The target is methyltransferase-like protein 27 isoform X1 from Styela clava.

Target sequence: MTGVQMLSGFVFATHQKREPHADAVLAYSKWADKYDEDLTWVLGSVAGDEVAENSMKYLKNTETALLLDLAASTGLVAEALLSRGYKGVMDAIELNEDMLKKAELKGIYRKHICFKISPDTLIPVEQGAYDTVTCGGAFGANHLEEGCIPNITRCLKHGGILIFNTRKTDANKKFIIKLNNVAEKLVRSGQLVEIEVKDMVFYRAKSKETGDVMKAVLYIYKKI

Starting minibinder sequence: MYKPKFKDNKVTTSDVKEILKELLFGNLTRKSIRKIVKDMKKYEKNIKKDPRLQSYYEFYKDLA

Backbone model:
């Protein structure tokens, strides 16, 4: 194990039990220099591209837009947005200091917030300020918890868009059920409107073990 | 179960990246990572000659 969840969810979803926060930070720190290359060329990750593409569908004029990128890592979602013509301001939240430093060196965010998002603590940004909140791939068992969605929703303006995805692995199956329950509750209570929930490809590379690409679910909500 | 083959009695960049791919796909258990690290140790001399291989080797050892 990693002892740890740095492993994107494989290890955290299946095991656990070490001090997962510290081990995850160390492993992601060691990987930070190679992260972009590995995600792009080894895995063929499109997690950030799908988030960016779908964000641009709902942002008419981005010149005055404000976007919050959660679990930003090295900033791949923000790079994908810029490559698609995003002109607005972007702020990043990332728990791992070394990953966030890589994002900062790219010069693409206004704010770089080193913070652990949790259900129990407000996100340290101006509440109600964001046109869009994005999260590419970090929702999952032992990662960003489904219980965080209310606090994430509080960051959005009314009419603002929340876009995120989560991987469809066997280990993540129970998490997806919990995620859907939380989102459905917020929709029934009139806090969110479901815009779109759809299957997507997450990694274009095929597993040698299974012969399959990695699949995910993409979620798009609007704050009422 | 995924099990890497280290051709020509060495570990290559392609080998360590394929292990990473299967790990991120969720196809490795802690037990399988321990076996992989044990097998890689047999080639530690060649791994030490390449900082990229050493970096991935250390990463996998932390997971074991």
């Amino acid at each position: 194990m990693t002892g740890v969840q740095m492993l994107s969810g494989f290890v955290f979803a299946t095991h656990q039990k070490r001090e997962p926060h510290a081990d995850a930070v160390l492993a992601y720190s060691k990987w930070a220099d190679k992260y972009d290359e590995d995600l792009t060329w080894v895995l063929g990750s499109v997690a950030g591209d799908e988030v960016a593409e779908n964000s641009m569908k709902y942002l008419k004029n981005t010149e005055t837009a404000l976007l919050l990128d959660l679990a930003a890592s090295t900033g791949l979602v923000a790079e994908a947005l810029l490559s698609r013509g995003y002109k607005g301001v972007m702020d990043a939240i990332e728990l791992n200091e070394d990953m966030l430093k890589k994002a900062e060196l790219k010069g693409i965010y206004r704010k770089h917030i080193c913070f652990k998002i949790s259900p129990d603590t407000l996100i340290p940004v101006e509440q109600g300020a964001y046109d869009t909140v994005t999260c590419g791939g970090a929702f999952g068992a032992n990662h960003l918890e489904e219980g965080c969605i209310p606090n994430i929703t509080r960051c959005l303006k009314h009419g603002g868009i929340l876009i995120f995805n989560t991987r469809k692995t066997d280990a993540n199956k129970k998490f997806i059920i919990k995620l859907n329950n939380v989102a459905e509750k917020l929709v029934r209570s009139g806090q969110l409107v479901e815009i779109e929930v759809k299957d997507m490809v997450f990694y274009r590379a095929k597993s040698k073990e299974t012969g399959d690409v990695m699949k995910a679910v993409l979620y798009i909500y609007k704050k009422i | 179960m995924y099990k890497p083959k280290f051709k020509d009695n060495k570990v290559t960049t392609s080998d360590v990246k394929e292990i990473l791919k299967e790990l991120l796909f969720g196809n490795l258990t802690r037990k399988s990572i321990r076996k992989i690290v044990k097998d890689m140790k047999k080639y530690e001399k060649n791994i030490k000659k390449d900082p990229r291989l050493q970096s991935y080797y250390e990463f996998y050892k932390d997971l074991a």

All structures and outcomes here are computed, so each verdict rests on a prediction rather than an assay.

D62->A, in helix 3 of the binder, is predicted to favor binding to the target. The aspartate lies against target K30 and forms a salt bridge with it, whereas the alanine rests on target L26. A small nonpolar group may suit this spot better than a carboxylate, since exposed ion pairs often gain little over contact with water. Although binder E22 loses a hydrogen bond to the backbone of target E209, the mutant becomes the incumbent, the best design so far and the base for further substitutions.

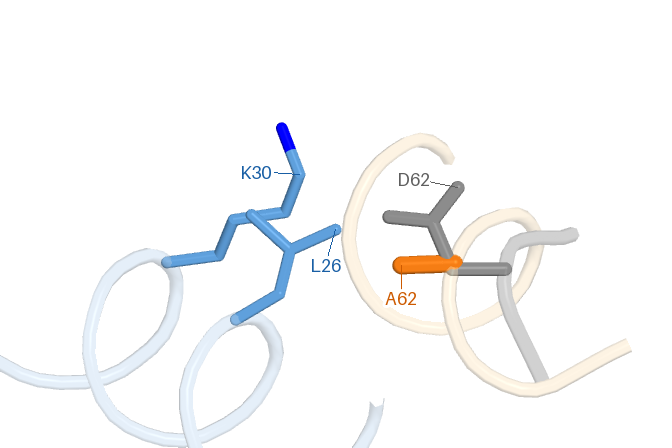
D62->A beside target L26 and K30, with the old side chain in gray, the new one in orange and target residues in blue. Throughout, dashed lines are the polar contacts of just the one model drawn; the description keeps to bonds found in a majority of the models.

Relative to the incumbent, K17->R + E22->K + L24->K is predicted to strongly disfavor complex formation. No reliable binding pose emerges, so only the old contacts offer guidance. In helix 1, binder E22 hydrogen-bonds to target S207 and the K208 backbone, while binder L24 nestles among target F10, W31, L43 and Y203. Placing one lysine beside another, or in a hydrophobic pocket, is plausibly costly, but the individual effects cannot be separated.

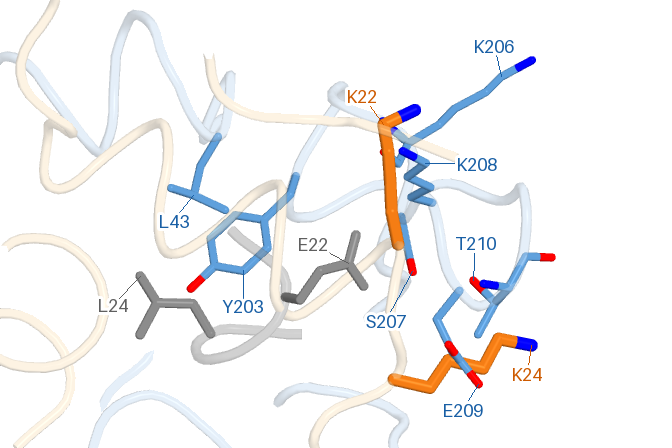
L24->K and E22->K laid onto the incumbent's pose, near target L43, Y203, S207 and K208.

The computed effect of R30->T on binding is neutral. This helix 2 arginine only grazes target M6 and T14, and the threonine instead hydrogen-bonds to target T2. The binder shifts and its K17 loses a salt bridge to target E37, perhaps offsetting the new bond. The incumbent stays.

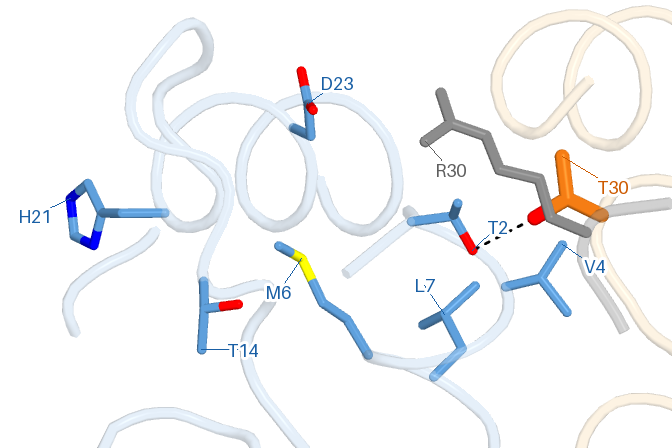
R30->T with target residues including T2, M6 and T14.

Applied to this binder, Y56->K is predicted to be highly detrimental to binding. From helix 3, the tyrosine lies across target K34 and D38 and hydrogen-bonds to the latter. Lysine could in principle pair with that aspartate, yet the mutant cannot be placed with confidence, suggesting that a flexible positive charge is a poor replacement for the ring and its hydroxyl.

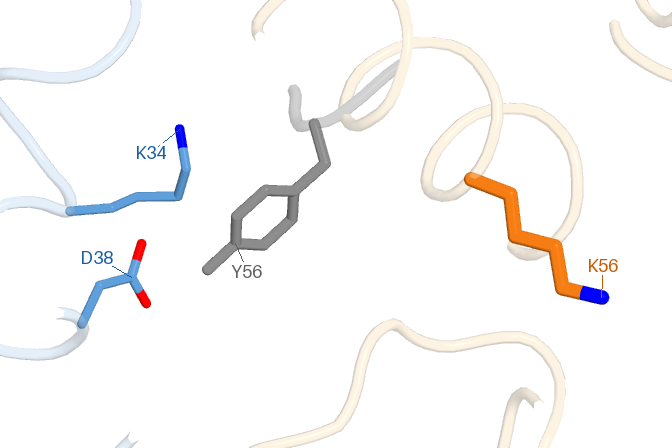
Y56->K laid onto the incumbent's pose, beside target K34 and D38.

Within the binder, the M1->K change does not appreciably alter predicted affinity and is not kept. The terminal methionine bonds to target E209 through its backbone, while the lysine scarcely reaches that residue despite its opposite charge. The pose moves and binder K17 loses its salt bridge to target E37, so neither interaction appears essential.

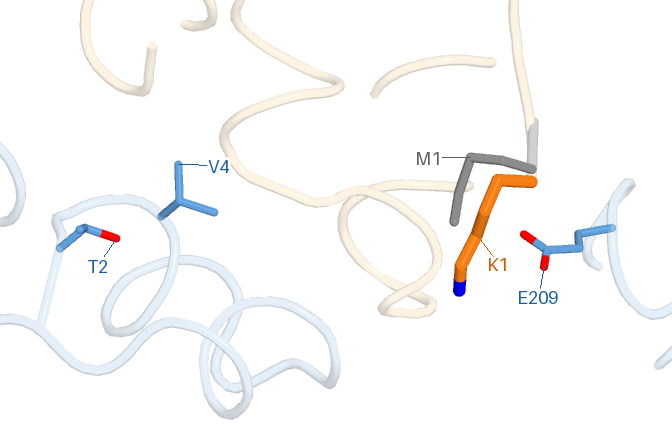
M1->K with target T2, V4 and E209.

Against the incumbent, the L20->M mutant loses on predicted affinity. The helix 1 leucine sits against target W31 and D38; methionine keeps D38 but exchanges the tryptophan for V42. The binder resettles, gaining contacts with target W41 and A205 while its L24 leaves target Y203. Branched leucine probably fits this surface better than a longer, more flexible chain.

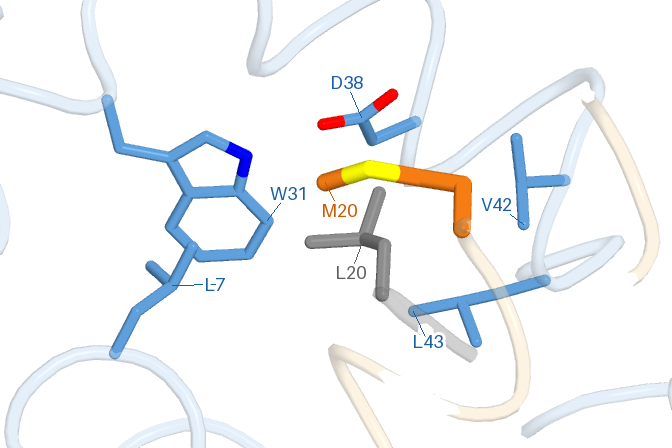
L20->M with target residues including W31, D38 and V42.

K21->Q + G26->Y + N27->E, spanning helix 1 and the following loop, strongly disfavors modelled binding. Glutamine retains the lysine's hydrogen bond to the backbone of target K206 but moves from target L43 to V42 and A205. Where glycine made little contact, tyrosine hydrogen-bonds to target S207, T210 and D212, and glutamate replaces the asparagine's bond to S207 with one to target T169. In the shifted pose, binder L20 leaves target W31 and D38. The new polar contacts apparently fail to repay the disturbed packing, though no single substitution can be blamed.

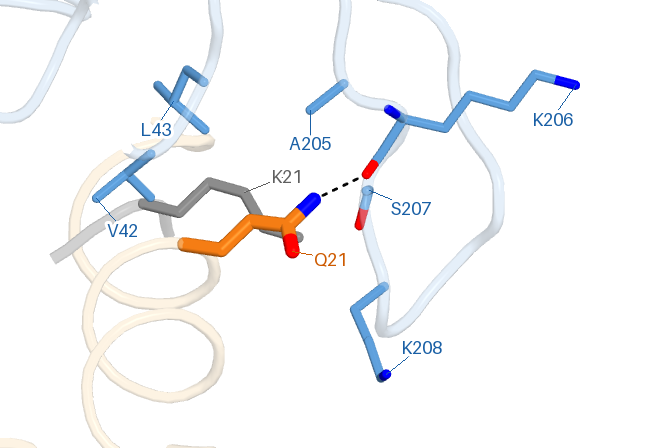
K21->Q with target residues including V42, L43, A205 and K206.

Relative to the incumbent, F25->L is expected to disfavor complex formation by a wide margin. The phenylalanine, at the end of helix 1, fills a pocket lined by target L43, Y203, K206, S207, V213 and M214. Leucine reaches only Y203 and S207, and binder Y2, E22 and L24 also lose contacts. Hydrophobicity alone seems insufficient without the size and flat shape of the ring.

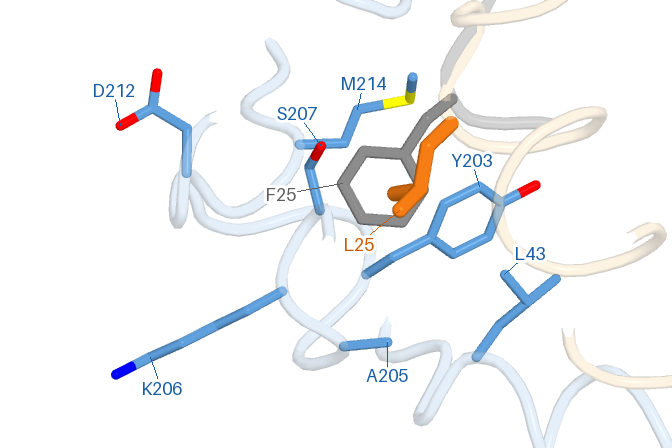
F25->L with target residues including L43, Y203, S207 and M214.

The predicted effect of R52->D on binding is positive, and this mutant becomes the incumbent. Reversing the charge in helix 3 switches the salt bridge partner from target E37 to target K34, while binder E18 gains contact with target K208. The short aspartate may form the more favorable pair, perhaps steadying the lysine on which binder Y56 rests.

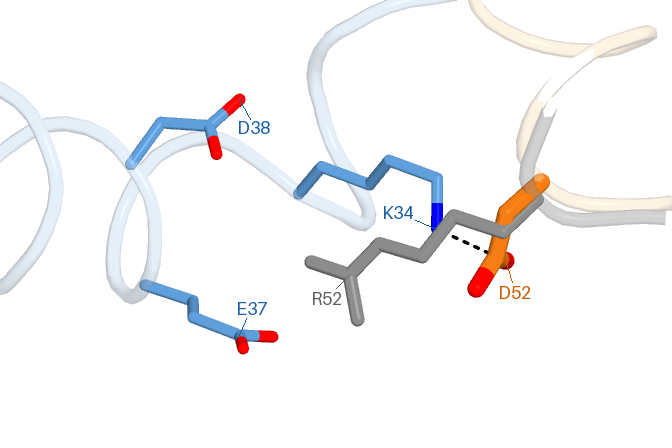
R52->D with target K34, E37 and D38.

Applied to the new incumbent, F25->Q is predicted to be detrimental to binding. Glutamine hydrogen-bonds to the backbone of target A205 and K206 and still touches S207, but gives up the ring's contacts with L43, Y203, V213 and M214. The pose shifts, and binder M1 and Y2 lose their bonds to target E209. As with leucine, the likely cost is an underfilled pocket.

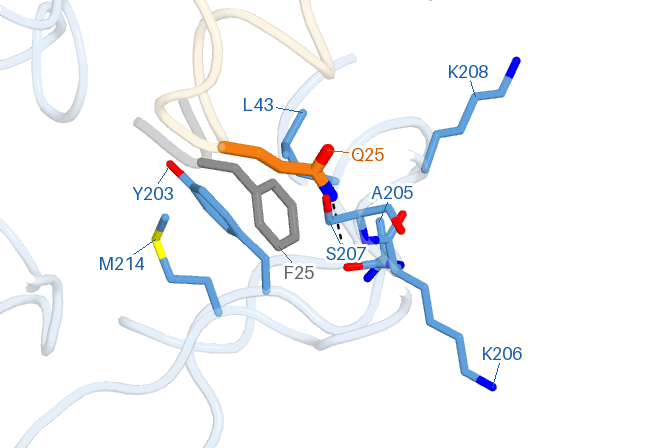
F25->Q with target residues including Y203, A205, K206 and S207.

The R30->L change leaves the binder's computed affinity about the same and is not carried forward. Arginine, which touches target T2 in the current complex, gives way to a leucine against target F12. Elsewhere, binder E18 gains a salt bridge to target K208 and binder L24 leaves target L7. Together with the threonine result, this suggests a tolerant position.

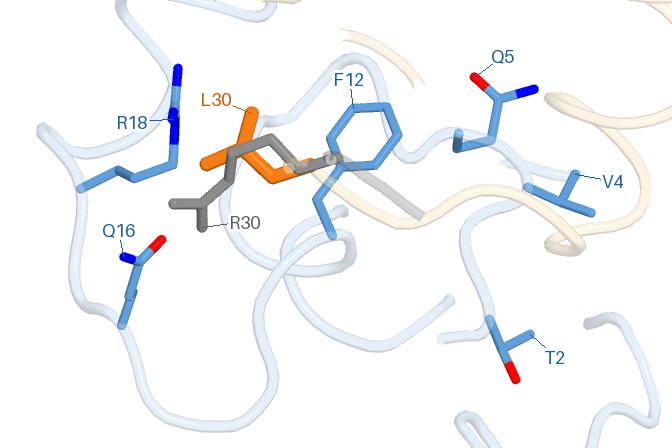
R30->L with target residues including T2, F12 and R18.

Against the incumbent, the K17->R + R30->K + F59->I mutant wins on predicted affinity, and all three substitutions are carried forward. Binder R17 keeps the lysine's contact with target V42 and adds salt bridges to target E37 and D38. Binder K30 leaves target T2 for F12, a backbone hydrogen bond with Q5 and a salt bridge with D23, although it also lies against the like-charged target R18. At binder position 59, isoleucine keeps target W31 and exchanges L7 and A27 for target F10 and K30. Binder L20 and L23 also gain contact with F10. Better charge pairing and closer hydrophobic packing may both contribute, but the credit cannot be divided.

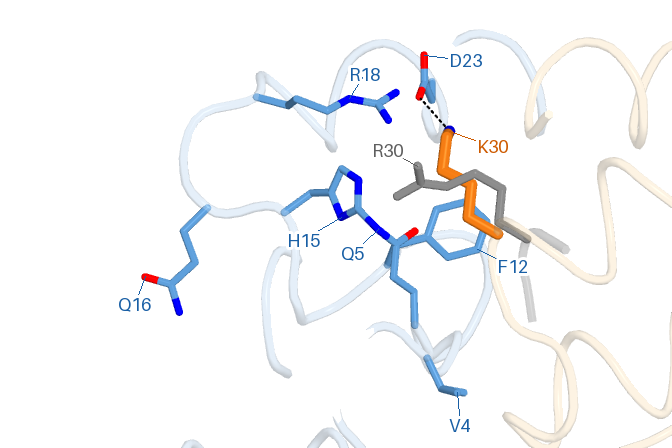
R30->K with target residues including Q5, F12, R18 and D23.

A62->H, in helix 3, disfavors modelled binding. The alanine now fits against target L26, A27 and K30; of these, histidine keeps only L26, while reaching target D23 and bonding to its backbone. Binder L20 and L24 both lose contact with target F10. Since aspartate also ranks below alanine, the site appears to prefer a small nonpolar residue.

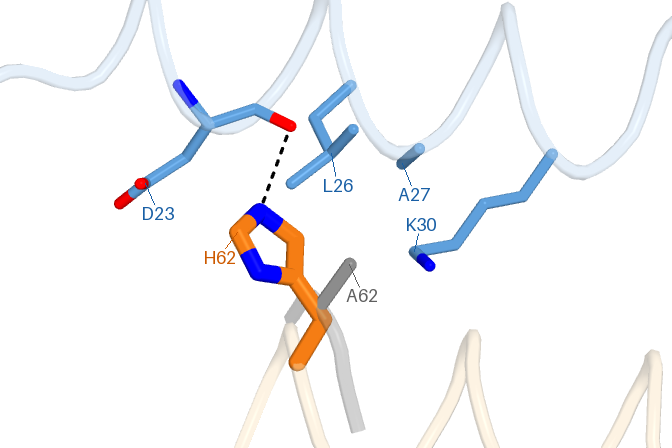
A62->H with target D23, L26, A27 and K30.

Relative to the incumbent, M1->N + K21->I + T29->F is predicted to disfavor complex formation. Asparagine preserves the backbone bond to target E209. Isoleucine keeps target L43 and adds V42, but cannot reproduce the lysine's hydrogen bond to the K206 backbone. In the binder's loop, phenylalanine retains the threonine's contact with target V4 but not Q5. Binder F25 also slips off target L43, and any of these losses could contribute.

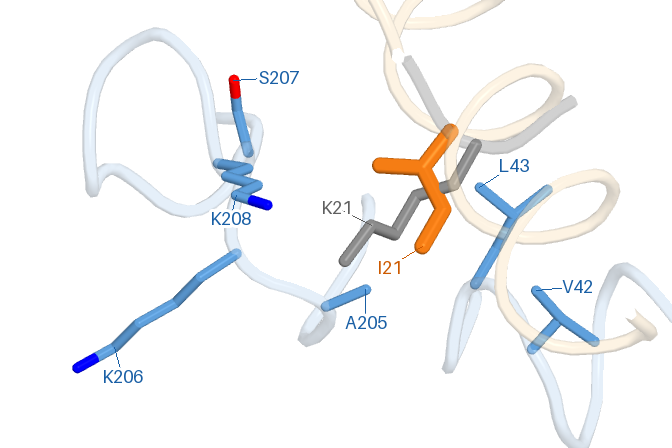
K21->I with target residues including V42, L43 and K206.

The computed effect of E22->Q on binding is strongly negative. The glutamate hydrogen-bonds to target S207 and to the backbone of K208 and E209, whereas the similarly sized glutamine merely brushes this loop. Binder N27 loses its hold on the loop as well. A carboxylate, which accepts hydrogen bonds at both oxygens, probably gathers these donors in a way the neutral amide cannot.

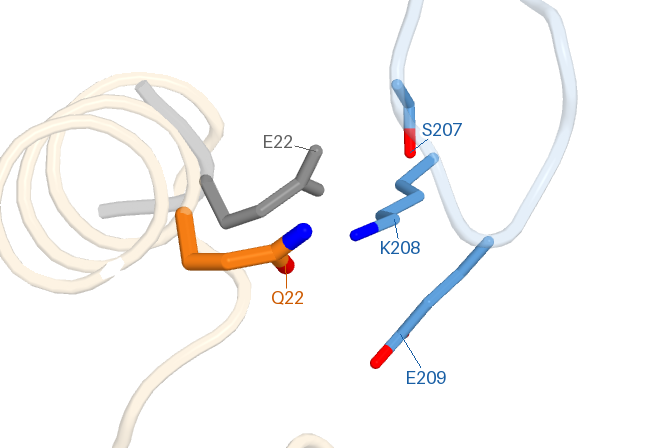
E22->Q with target S207, K208 and E209.

Applied to this binder, R17->K + F25->D + E58->S is predicted to be severely detrimental to binding, and it yields no trustworthy pose. The substitutions replace the arginine paired with target E37 and D38, the ring beside target Y203 and M214, and a helix 3 glutamate resting on target K30. A charge in the largely hydrophobic pocket is a plausible cause, consistent with the other F25 mutants, but it is not tested alone.

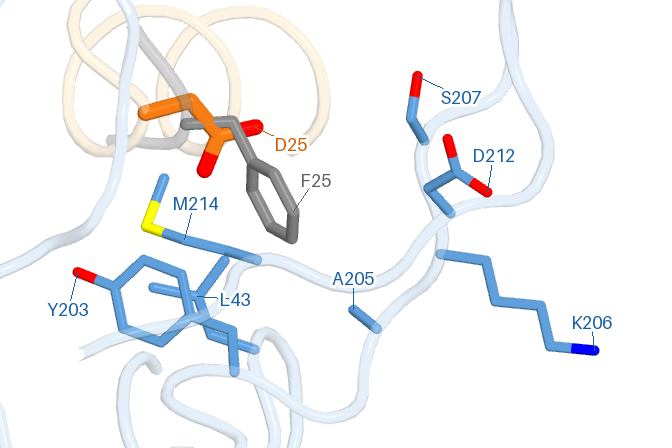
F25->D with target residues including L43, Y203, D212 and M214.

The best design of the series carries K17->R + R30->K + R52->D + F59->I + D62->A. It ranks far above the start in predicted binding, and its interface is modelled with confidence.

Final sequence: MYKPKFKDNKVTTSDVREILKELLFGNLTKKSIRKIVKDMKKYEKNIKKDPDLQSYYEIYKALA

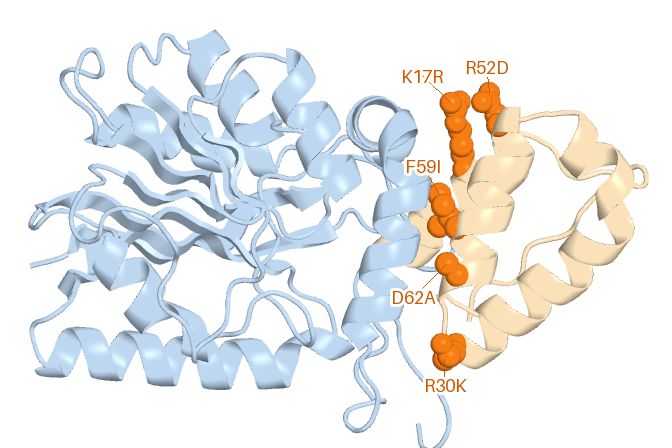
The final complex, with the target in pale blue, the binder in pale orange and side chains that differ from the start as orange spheres.

The predictions favor a binder anchored through helices 1 and 3. Single substitutions support an aromatic ring at binder position 25 for the pocket around target Y203 and M214, a carboxylate at 22 for the target's S207 to E209 loop, leucine at 20 against target W31, and tyrosine at 56 across target K34 and D38. They also favor an acid at 52, facing target K34, and a small nonpolar residue at 62, beside target L26. Arginine at 17, lysine at 21, leucine at 24 and isoleucine at 59 suit their modelled surroundings, but are tested only in combinations. Binder positions 1 and 30 appear tolerant. The predictions argue against shrinking the ring at 25 or making that position polar, neutralizing 22, enlarging 62, placing charges in hydrophobic pockets, and trading close packing for additional hydrogen bonds.